Side-chain chemistry of a nanobody against a PEBP family protein

The target, a PEBP family protein, poses a mixed chemical problem. The site consists mostly of loops, where acidic side chains and glycine-rich backbone lie beside tryptophans and prolines. A binder has to cover the nonpolar surfaces while replacing the hydrogen bonds that the polar groups would otherwise make with water.

Target sequence: MSLDRPEHPDPYSLLPQVPSLQVTSESFSDGDALPDAQVFDDWGMTGGNTSPQLSWSGAPEGTTSYIVTCFDPDAPTPSGWWHWLLVGLPADTTSLPAGAGSGTDLPEGAFQVRNDFGNKRYDGAAPPAGDGPHRYMFAVQAIGGEPLGLDDSASAAATMGTAVGQILARGVITATFEVPAS

Starting nanobody sequence: EVQLVESGGGVVQPGGSLRLSCAASGFTVSKIKMYWYRQAAGIERELIASISARGRTEYVDSVKGRFTISRDNSENTMYLQMNSLRAEDTGLYYCTARRYDPSSYNPFDAIEYWGQGTLVTVSS

The two are predicted to dock like this:
Amino acid sequence: MSLDRPEHPDPYSLLPQVPSLQVTSESFSDGDALPDAQVFDDWGMTGGNTSPQLSWSGAPEGTTSYIVTCFDPDAPTPSGWWHWLLVGLPADTTSLPAGAGSGTDLPEGAFQVRNDFGNKRYDGAAPPAGDGPHRYMFAVQAIGGEPLGLDDSASAAATMGTAVGQILARGVITATFEVPAS
Amino acid sequence: EVQLVESGGGVVQPGGSLRLSCAASGFTVSKIKMYWYRQAAGIERELIASISARGRTEYVDSVKGRFTISRDNSENTMYLQMNSLRAEDTGLYYCTARRYDPSSYNPFDAIEYWGQGTLVTVSS
């Protein structure tokens, strides 16, 4: 069967525009195919299920924390697929090592929100076979103002909706992954 | 056809050890993520350990350091070595795996395969 559908617009183009952060990764370059290390390890996938290394710079004065996410807008749902939501990184954070999304060694005050697999961690790419390439958009968002009042019981949408008015800057690095039709 | 058969359960005193086996047929154990669950009487099934296709293992806190999941590819069998057993480890132990149905392109249409379970009783 075919899951043909219009290409989803850039989801961040649909939000209030904010200044850019510079985001890079030792795991991949923007626009690259997603490495096997970042692919899911179940649902027929045999990847490493490991979050990529990320580095960033250019956060505005007034940044009090960061949120790091991975979102697939191309998933065949009305609301995409959240792969990773890491909230409350300290303002002096400028990088995350590969595997930070496993959750056991986070900085004080940081926590992970349940992703759309149901886990409070990074879970990797698992697009449907024959659906073409999906974008895996890794976003680093500088947060200002008062604490968000979130904990790890929030939904992905509630997390991002609570944060949206306090985002001072955003950087996005994107990789793609495709499972061929069999 | 996929089948999973657990064995190795039994009665053991606290502090003892058991080794559970999950013999698989219809797929290769090194190519699919596999799991161990347990179920105590009157309680929902609890995930306790997993091993990925690449061999990465994960454990819930209650068994970490005491249980070790492994596999033997030549026997197409997954194992759970259980050491330092406690009364609260008593229950029915299952292995499980998921596969996509090759006739379906729905990514959420995974077929779950479960064994019949093997009983572990830890009693003083």

All structures and binding effects here are computed rather than measured. Residues are numbered sequentially along each chain, not by an antibody scheme. Each step edits the template, meaning the best nanobody so far, and is compared with it.

1. Does F108G, which removes a CDR3 ring resting against target W43 and W81, make the nanobody a weaker binder? Yes, predicted binding is weaker, and the template stays. The variant cannot be placed reliably on the target. Glycine has no side chain to cover the tryptophans and also loosens the loop, and either effect could be responsible.

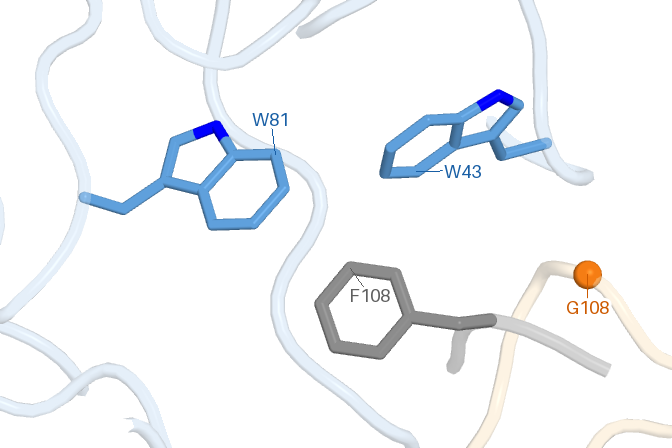
F108G beside target W43 and W81, with the old side chain in gray, the new residue in orange and the target's residues in blue. Only one of the repeated predictions is pictured each time, with dashes for its possible hydrogen bonds; the text counts only contacts that most of the models share.

2. Binder K33 in CDR1 forms a salt bridge with target D41, R54 in CDR2 forms one with target D36, and R98 in CDR3 grazes target D42. Does the K33Y, R54L, R98H variant enhance binding? No, it reduces predicted binding and is set aside. Its contacts are uncertain. Removing three positive charges near aspartates is a plausible cause, though the blame cannot be divided among them.

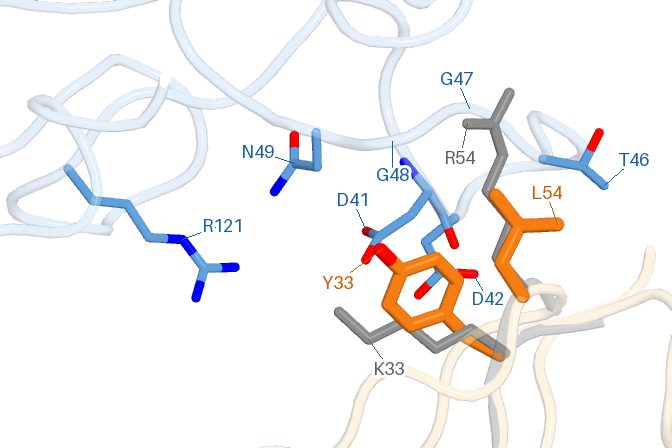
R54L and K33Y, laid onto the template's pose, near target D41, D42, T46 to N49 and R121.

3. Besides pairing with target D36, binder R54 lies along target G47 and G48. Does R54T alone favour or disfavour binding? It is predicted to disfavour binding, so arginine stays. No dependable pose emerges, but a short, branched threonine probably cannot follow the glycine loop as a long, flexible arginine does.

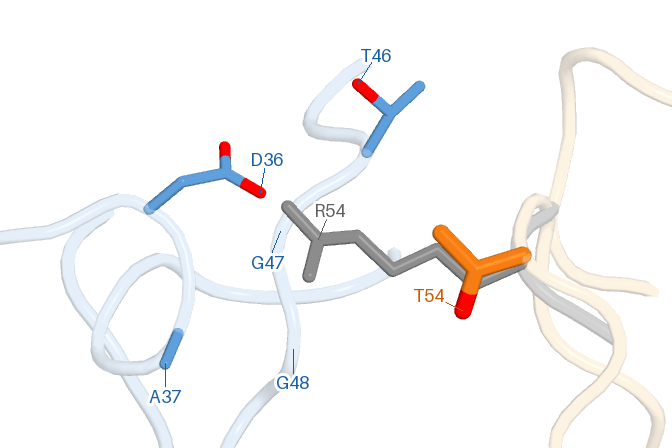
R54T with target D36, A37 and T46 to G48.

4. Binder Y35 in CDR1 hydrogen-bonds to target D42, R54 lines the target's glycine loop, and Y100 in CDR3 leans on target W43. Is the Y35H, R54L, Y100H variant worth synthesizing for tighter binding? No, it is expected to bind worse and is dropped. Its placement is unresolved. Three contacting side chains shrink together, and any of them might now fall short of its partner.

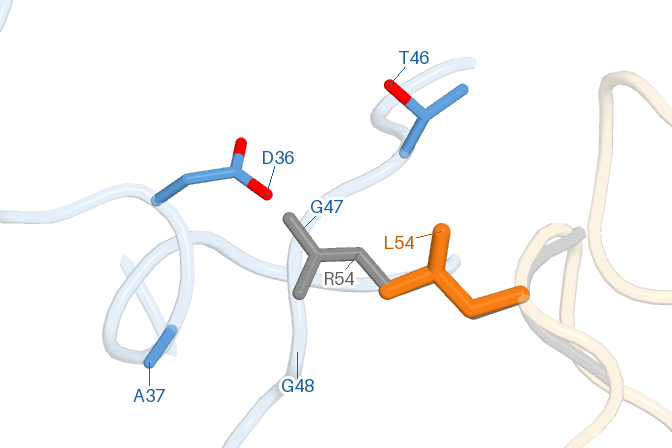
R54L, one of this step's edits, with target D36, A37 and T46 to G48.

5. In CDR2, R54 and R56 both engage the target's glycine loop, the latter through a hydrogen bond to the G48 backbone, while P107 in CDR3 meets target P128. Do R54L, R56L and P107M compromise binding relative to the template? Yes, by prediction they do, and none is kept. The model gives no trustworthy contacts. Leucine side chains cannot hydrogen-bond to the loop, which may matter, as may the loss of proline's rigidity.

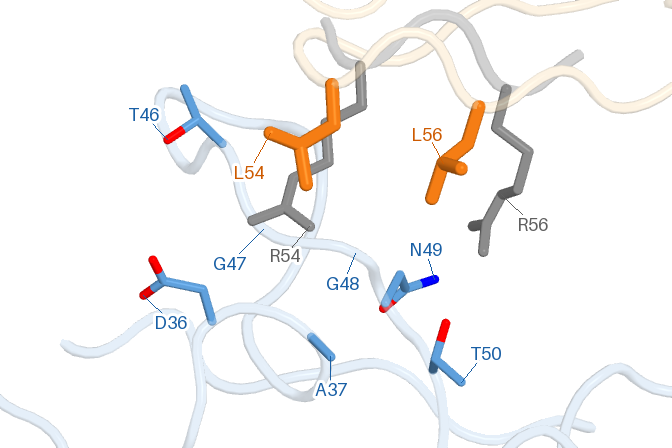
R54L and R56L with target D36, A37 and T46 to T50.

6. How does Y100R, which replaces the CDR3 ring lying on target W43, look for binding? Promising: predicted binding improves, and this variant becomes the template. R100 still lies against W43, makes a main-chain hydrogen bond with it, and also bonds to the backbone of target A126 and P127. Binder R98 gains a main-chain bond with target G44, while binder R54 loses its salt bridge to target D36. Arginine probably suits this spot because its stem can cover the tryptophan while its tip reaches backbone carbonyls.

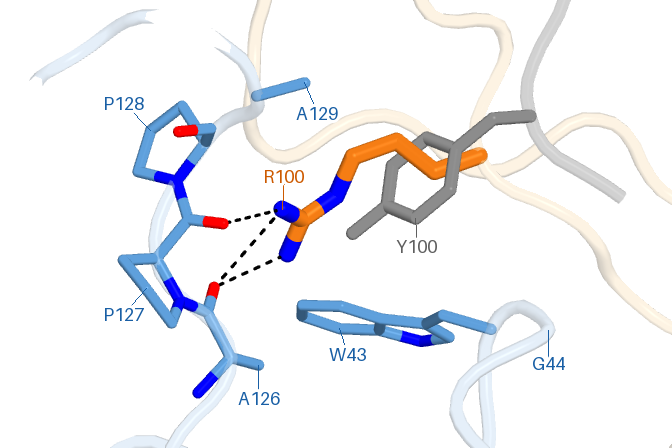
Y100R with target W43, G44 and A126 to A129.

7. Binder Y35 both touches and hydrogen-bonds to target D42. Does Y35N weaken binding? Yes, predicted binding is far weaker, so tyrosine stays. There is no reliable pose to inspect. Asparagine can also donate a hydrogen bond, which suggests that the reach and bulk of tyrosine are what count.

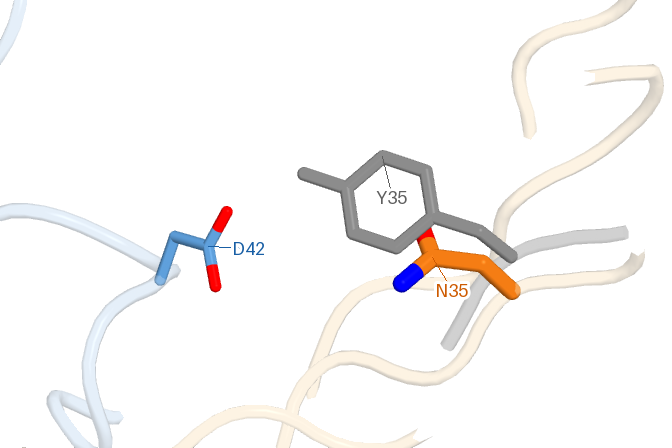
Y35N with target D42.

8. Binder S52 in CDR2 only brushes target D41. In CDR3, R98 pairs with target D42 and bonds to target G44, and A110 touches target W43. Does the S52N, R98K, A110I variant enhance binding? Yes, it greatly enhances predicted binding, and all three edits enter the template. N52 sits against D41 and hydrogen-bonds to it, K98 preserves both of the arginine's interactions, and I110 rests on W43. The added bond and a larger nonpolar group beside the tryptophan are plausible contributors, but no edit is tested alone.

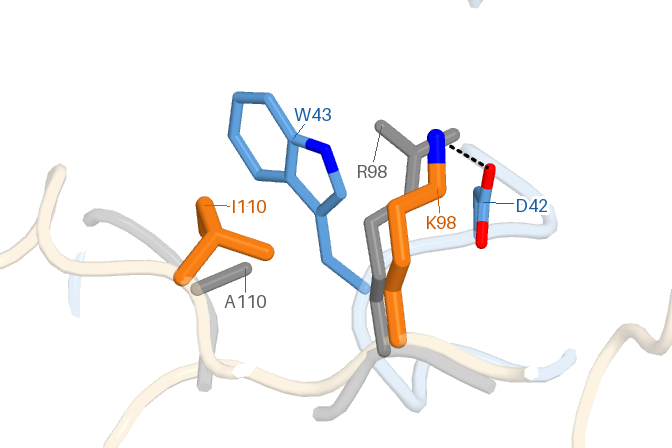
R98K and A110I with target D42 and W43.

9. Binder K33 lies against target D41 and D42 and forms a salt bridge with the former, although the target's positive R121 is close. Does K33N favour or disfavour binding? It strongly disfavours computed binding and is rejected. The variant's position is uncertain, but pairing with the aspartate appears to be worth more than any relief from repulsion by R121.

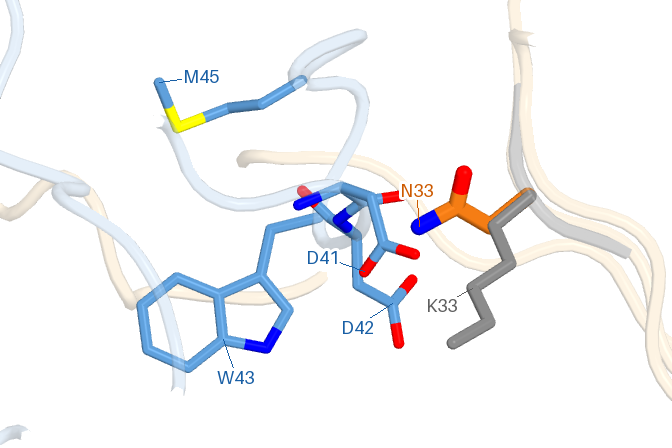
K33N, laid onto the template's pose, with target D41, D42, W43 and M45.

10. In CDR3, K98 engages target D42 and G44, R99 skims target W43 and G44, and F108 now covers target P76 and W81. Is the K98R, R99E, F108G variant worth making for tighter binding? No, it is expected to bind far worse, and the template stands. R98 keeps the salt bridge but not the G44 bond, while E99 and G108 hardly meet the target. Binder R54 and R56 lose hydrogen bonds to target T46 and T50, and binder P107 leaves target L3. The missing ring probably contributes, given step 1, and a new negative charge near an acidic loop may add to the cost.

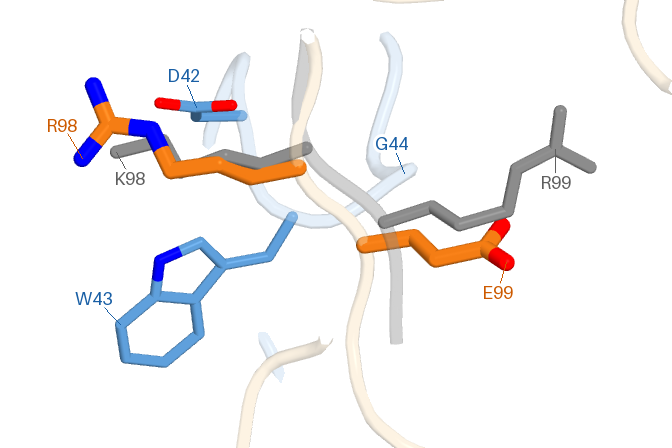
K98R and R99E with target D42, W43 and G44.

11. Does Y105R, which replaces a CDR3 ring touching target M1, compromise binding relative to the template? No, predicted binding roughly matches it, and the template is retained. R105 makes only a glancing contact with target S2. The target's chain end is likely mobile, so covering it may be worth little.

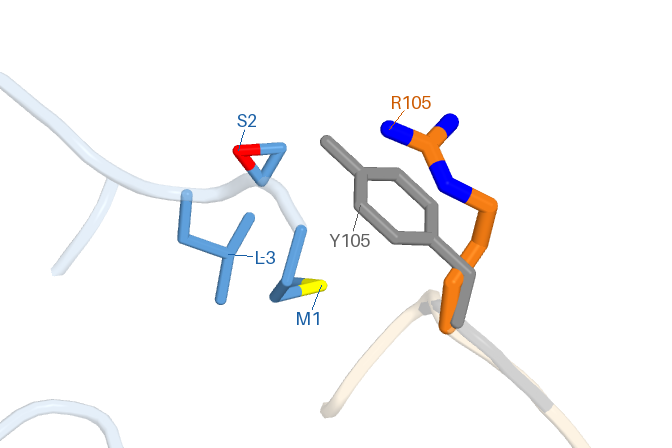
Y105R with target M1, S2 and L3.

12. Binder R54 now lies against target D36, G47 and G48 and bonds to the backbone of target T46. How does R54Y look for binding? Poor: predicted binding deteriorates sharply, so the edit is discarded. Y54 keeps the packing, extends it to target A37, and hydrogen-bonds to D36 and the A37 backbone. However, the T46 bond disappears, as do binder K98's salt bridge with target D42 and the contacts of binder P107 and F108 with target L3 and P76. Accommodating the rigid ring may therefore cost more across the interface than it gains locally.

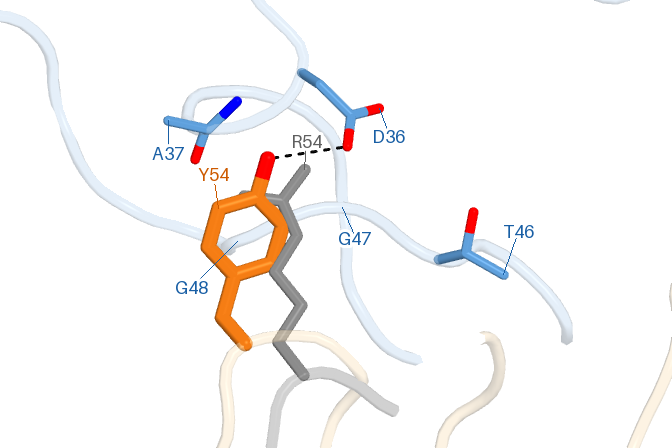
R54Y with target D36, A37 and T46 to G48.

13. Binder N52 bonds to target D41, while binder R100 and I110 both rest on target W43, with R100 also bonding to backbone. Do N52S, R100Y and I110A make a weaker binder? Yes, a far weaker one by prediction, and the template is unchanged. The hydrogen bonds from positions 52 and 100 vanish, A110 has no lasting contact, and binder K98 loses its salt bridge. The nanobody shifts and picks up other contacts, including a salt bridge from its R54 to target D36, but these apparently cannot compensate. The result agrees with steps 6 and 8 without separating the edits.

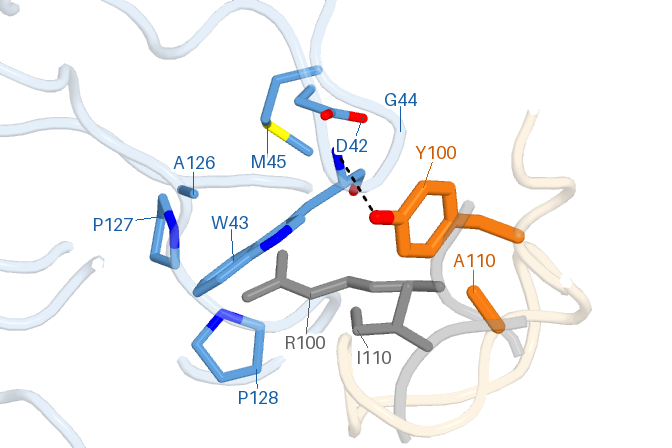
R100Y and I110A with target D42 to M45 and A126 to P128.

14. Does R54S, which shortens the side chain spanning target D36 and T46 to G48, enhance binding? No, it reduces modelled binding, and arginine stays. S54 makes no consistent contact with the target. Taken with threonine and tyrosine, this suggests that the position needs both length and flexibility.

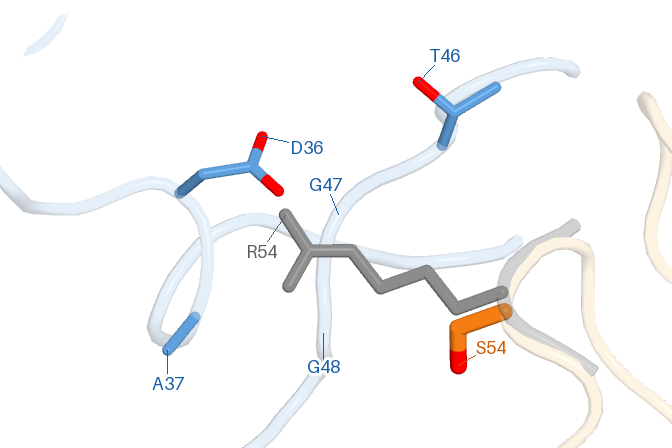
R54S with target D36, A37 and T46 to G48.

15. Binder A53 in CDR2 touches target T46, K98 pairs with target D42, and P107 meets target L3 and P128. Do A53T, K98L and P107M favour or disfavour binding? They are predicted to disfavour it and are not kept. T53 adds a bond to the T46 backbone, L98 trades the salt bridge for contact with target W43, and M107 moves onto target P76 and W81. Binder Y105 gains a bond to target M1, but binder F108 loses P76, and binder R54 loses its hold on target D36 and T46. The lost charge pair and competition between M107 and F108 are both possible causes.

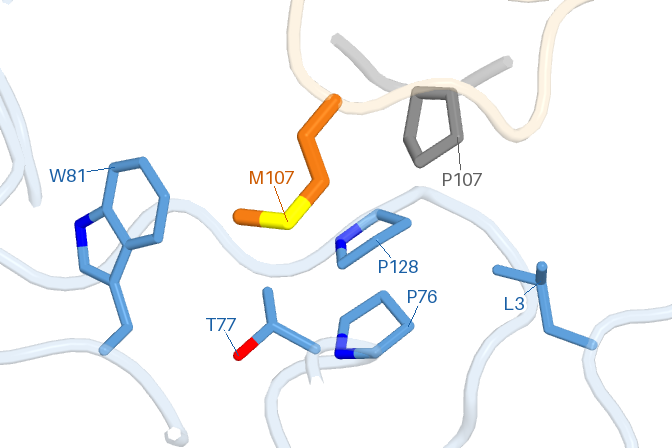
P107M with target L3, P76, T77, W81 and P128.

16. Binder I32 in CDR1 scarcely reaches target G44. Is the I32L variant worth synthesizing for tighter binding? Yes, likely so: predicted binding improves, and it becomes the template. L32 is just as peripheral, but neighbouring K31 now touches target T46, while binder K98 loses its main-chain bond with G44. These contacts do not clearly explain the gain, which might reflect a small adjustment of CDR1.

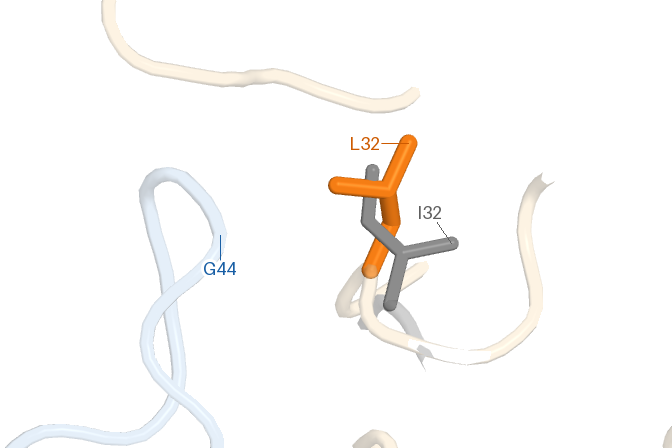
I32L with target G44.

The best design overall carries I32L, S52N, R98K, Y100R and A110I. It is predicted to bind far better than the start, and its interface is modelled with confidence.

Final sequence: EVQLVESGGGVVQPGGSLRLSCAASGFTVSKLKMYWYRQAAGIERELIASINARGRTEYVDSVKGRFTISRDNSENTMYLQMNSLRAEDTGLYYCTAKRRDPSSYNPFDIIEYWGQGTLVTVSS

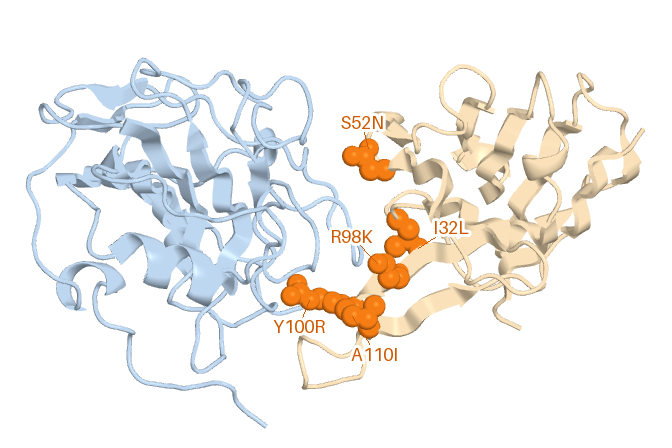
The whole final complex, with the target in pale blue, the binder in pale orange and the side chains that differ from the start as orange spheres.

The predictions favour a binder that surrounds target D41 and D42 with positive charges and hydrogen-bond donors: lysines at 33 and 98, tyrosine at 35 and asparagine at 52. Nearby, binder E58 pairs with target R121, though it is never varied. Around target W43, P76 and W81, they favour nonpolar cover from binder F108 and I110, together with an arginine at 100 that also reaches the backbone of target A126 and P127. Along target T46 to T50, they favour long, flexible donors, supplied by binder R54 and R56. Single edits support the choices at binder positions 32, 33, 35, 54, 100 and 108, whereas those at 52, 56, 98 and 110 rest on combined edits. Position 105 accepts either tyrosine or arginine.

The predictions argue against removing positive charge near the aspartates, shortening binder Y35 or R54, and stripping the ring from binder F108. They also argue against tyrosine at 54, where added local contacts come with losses elsewhere in the interface.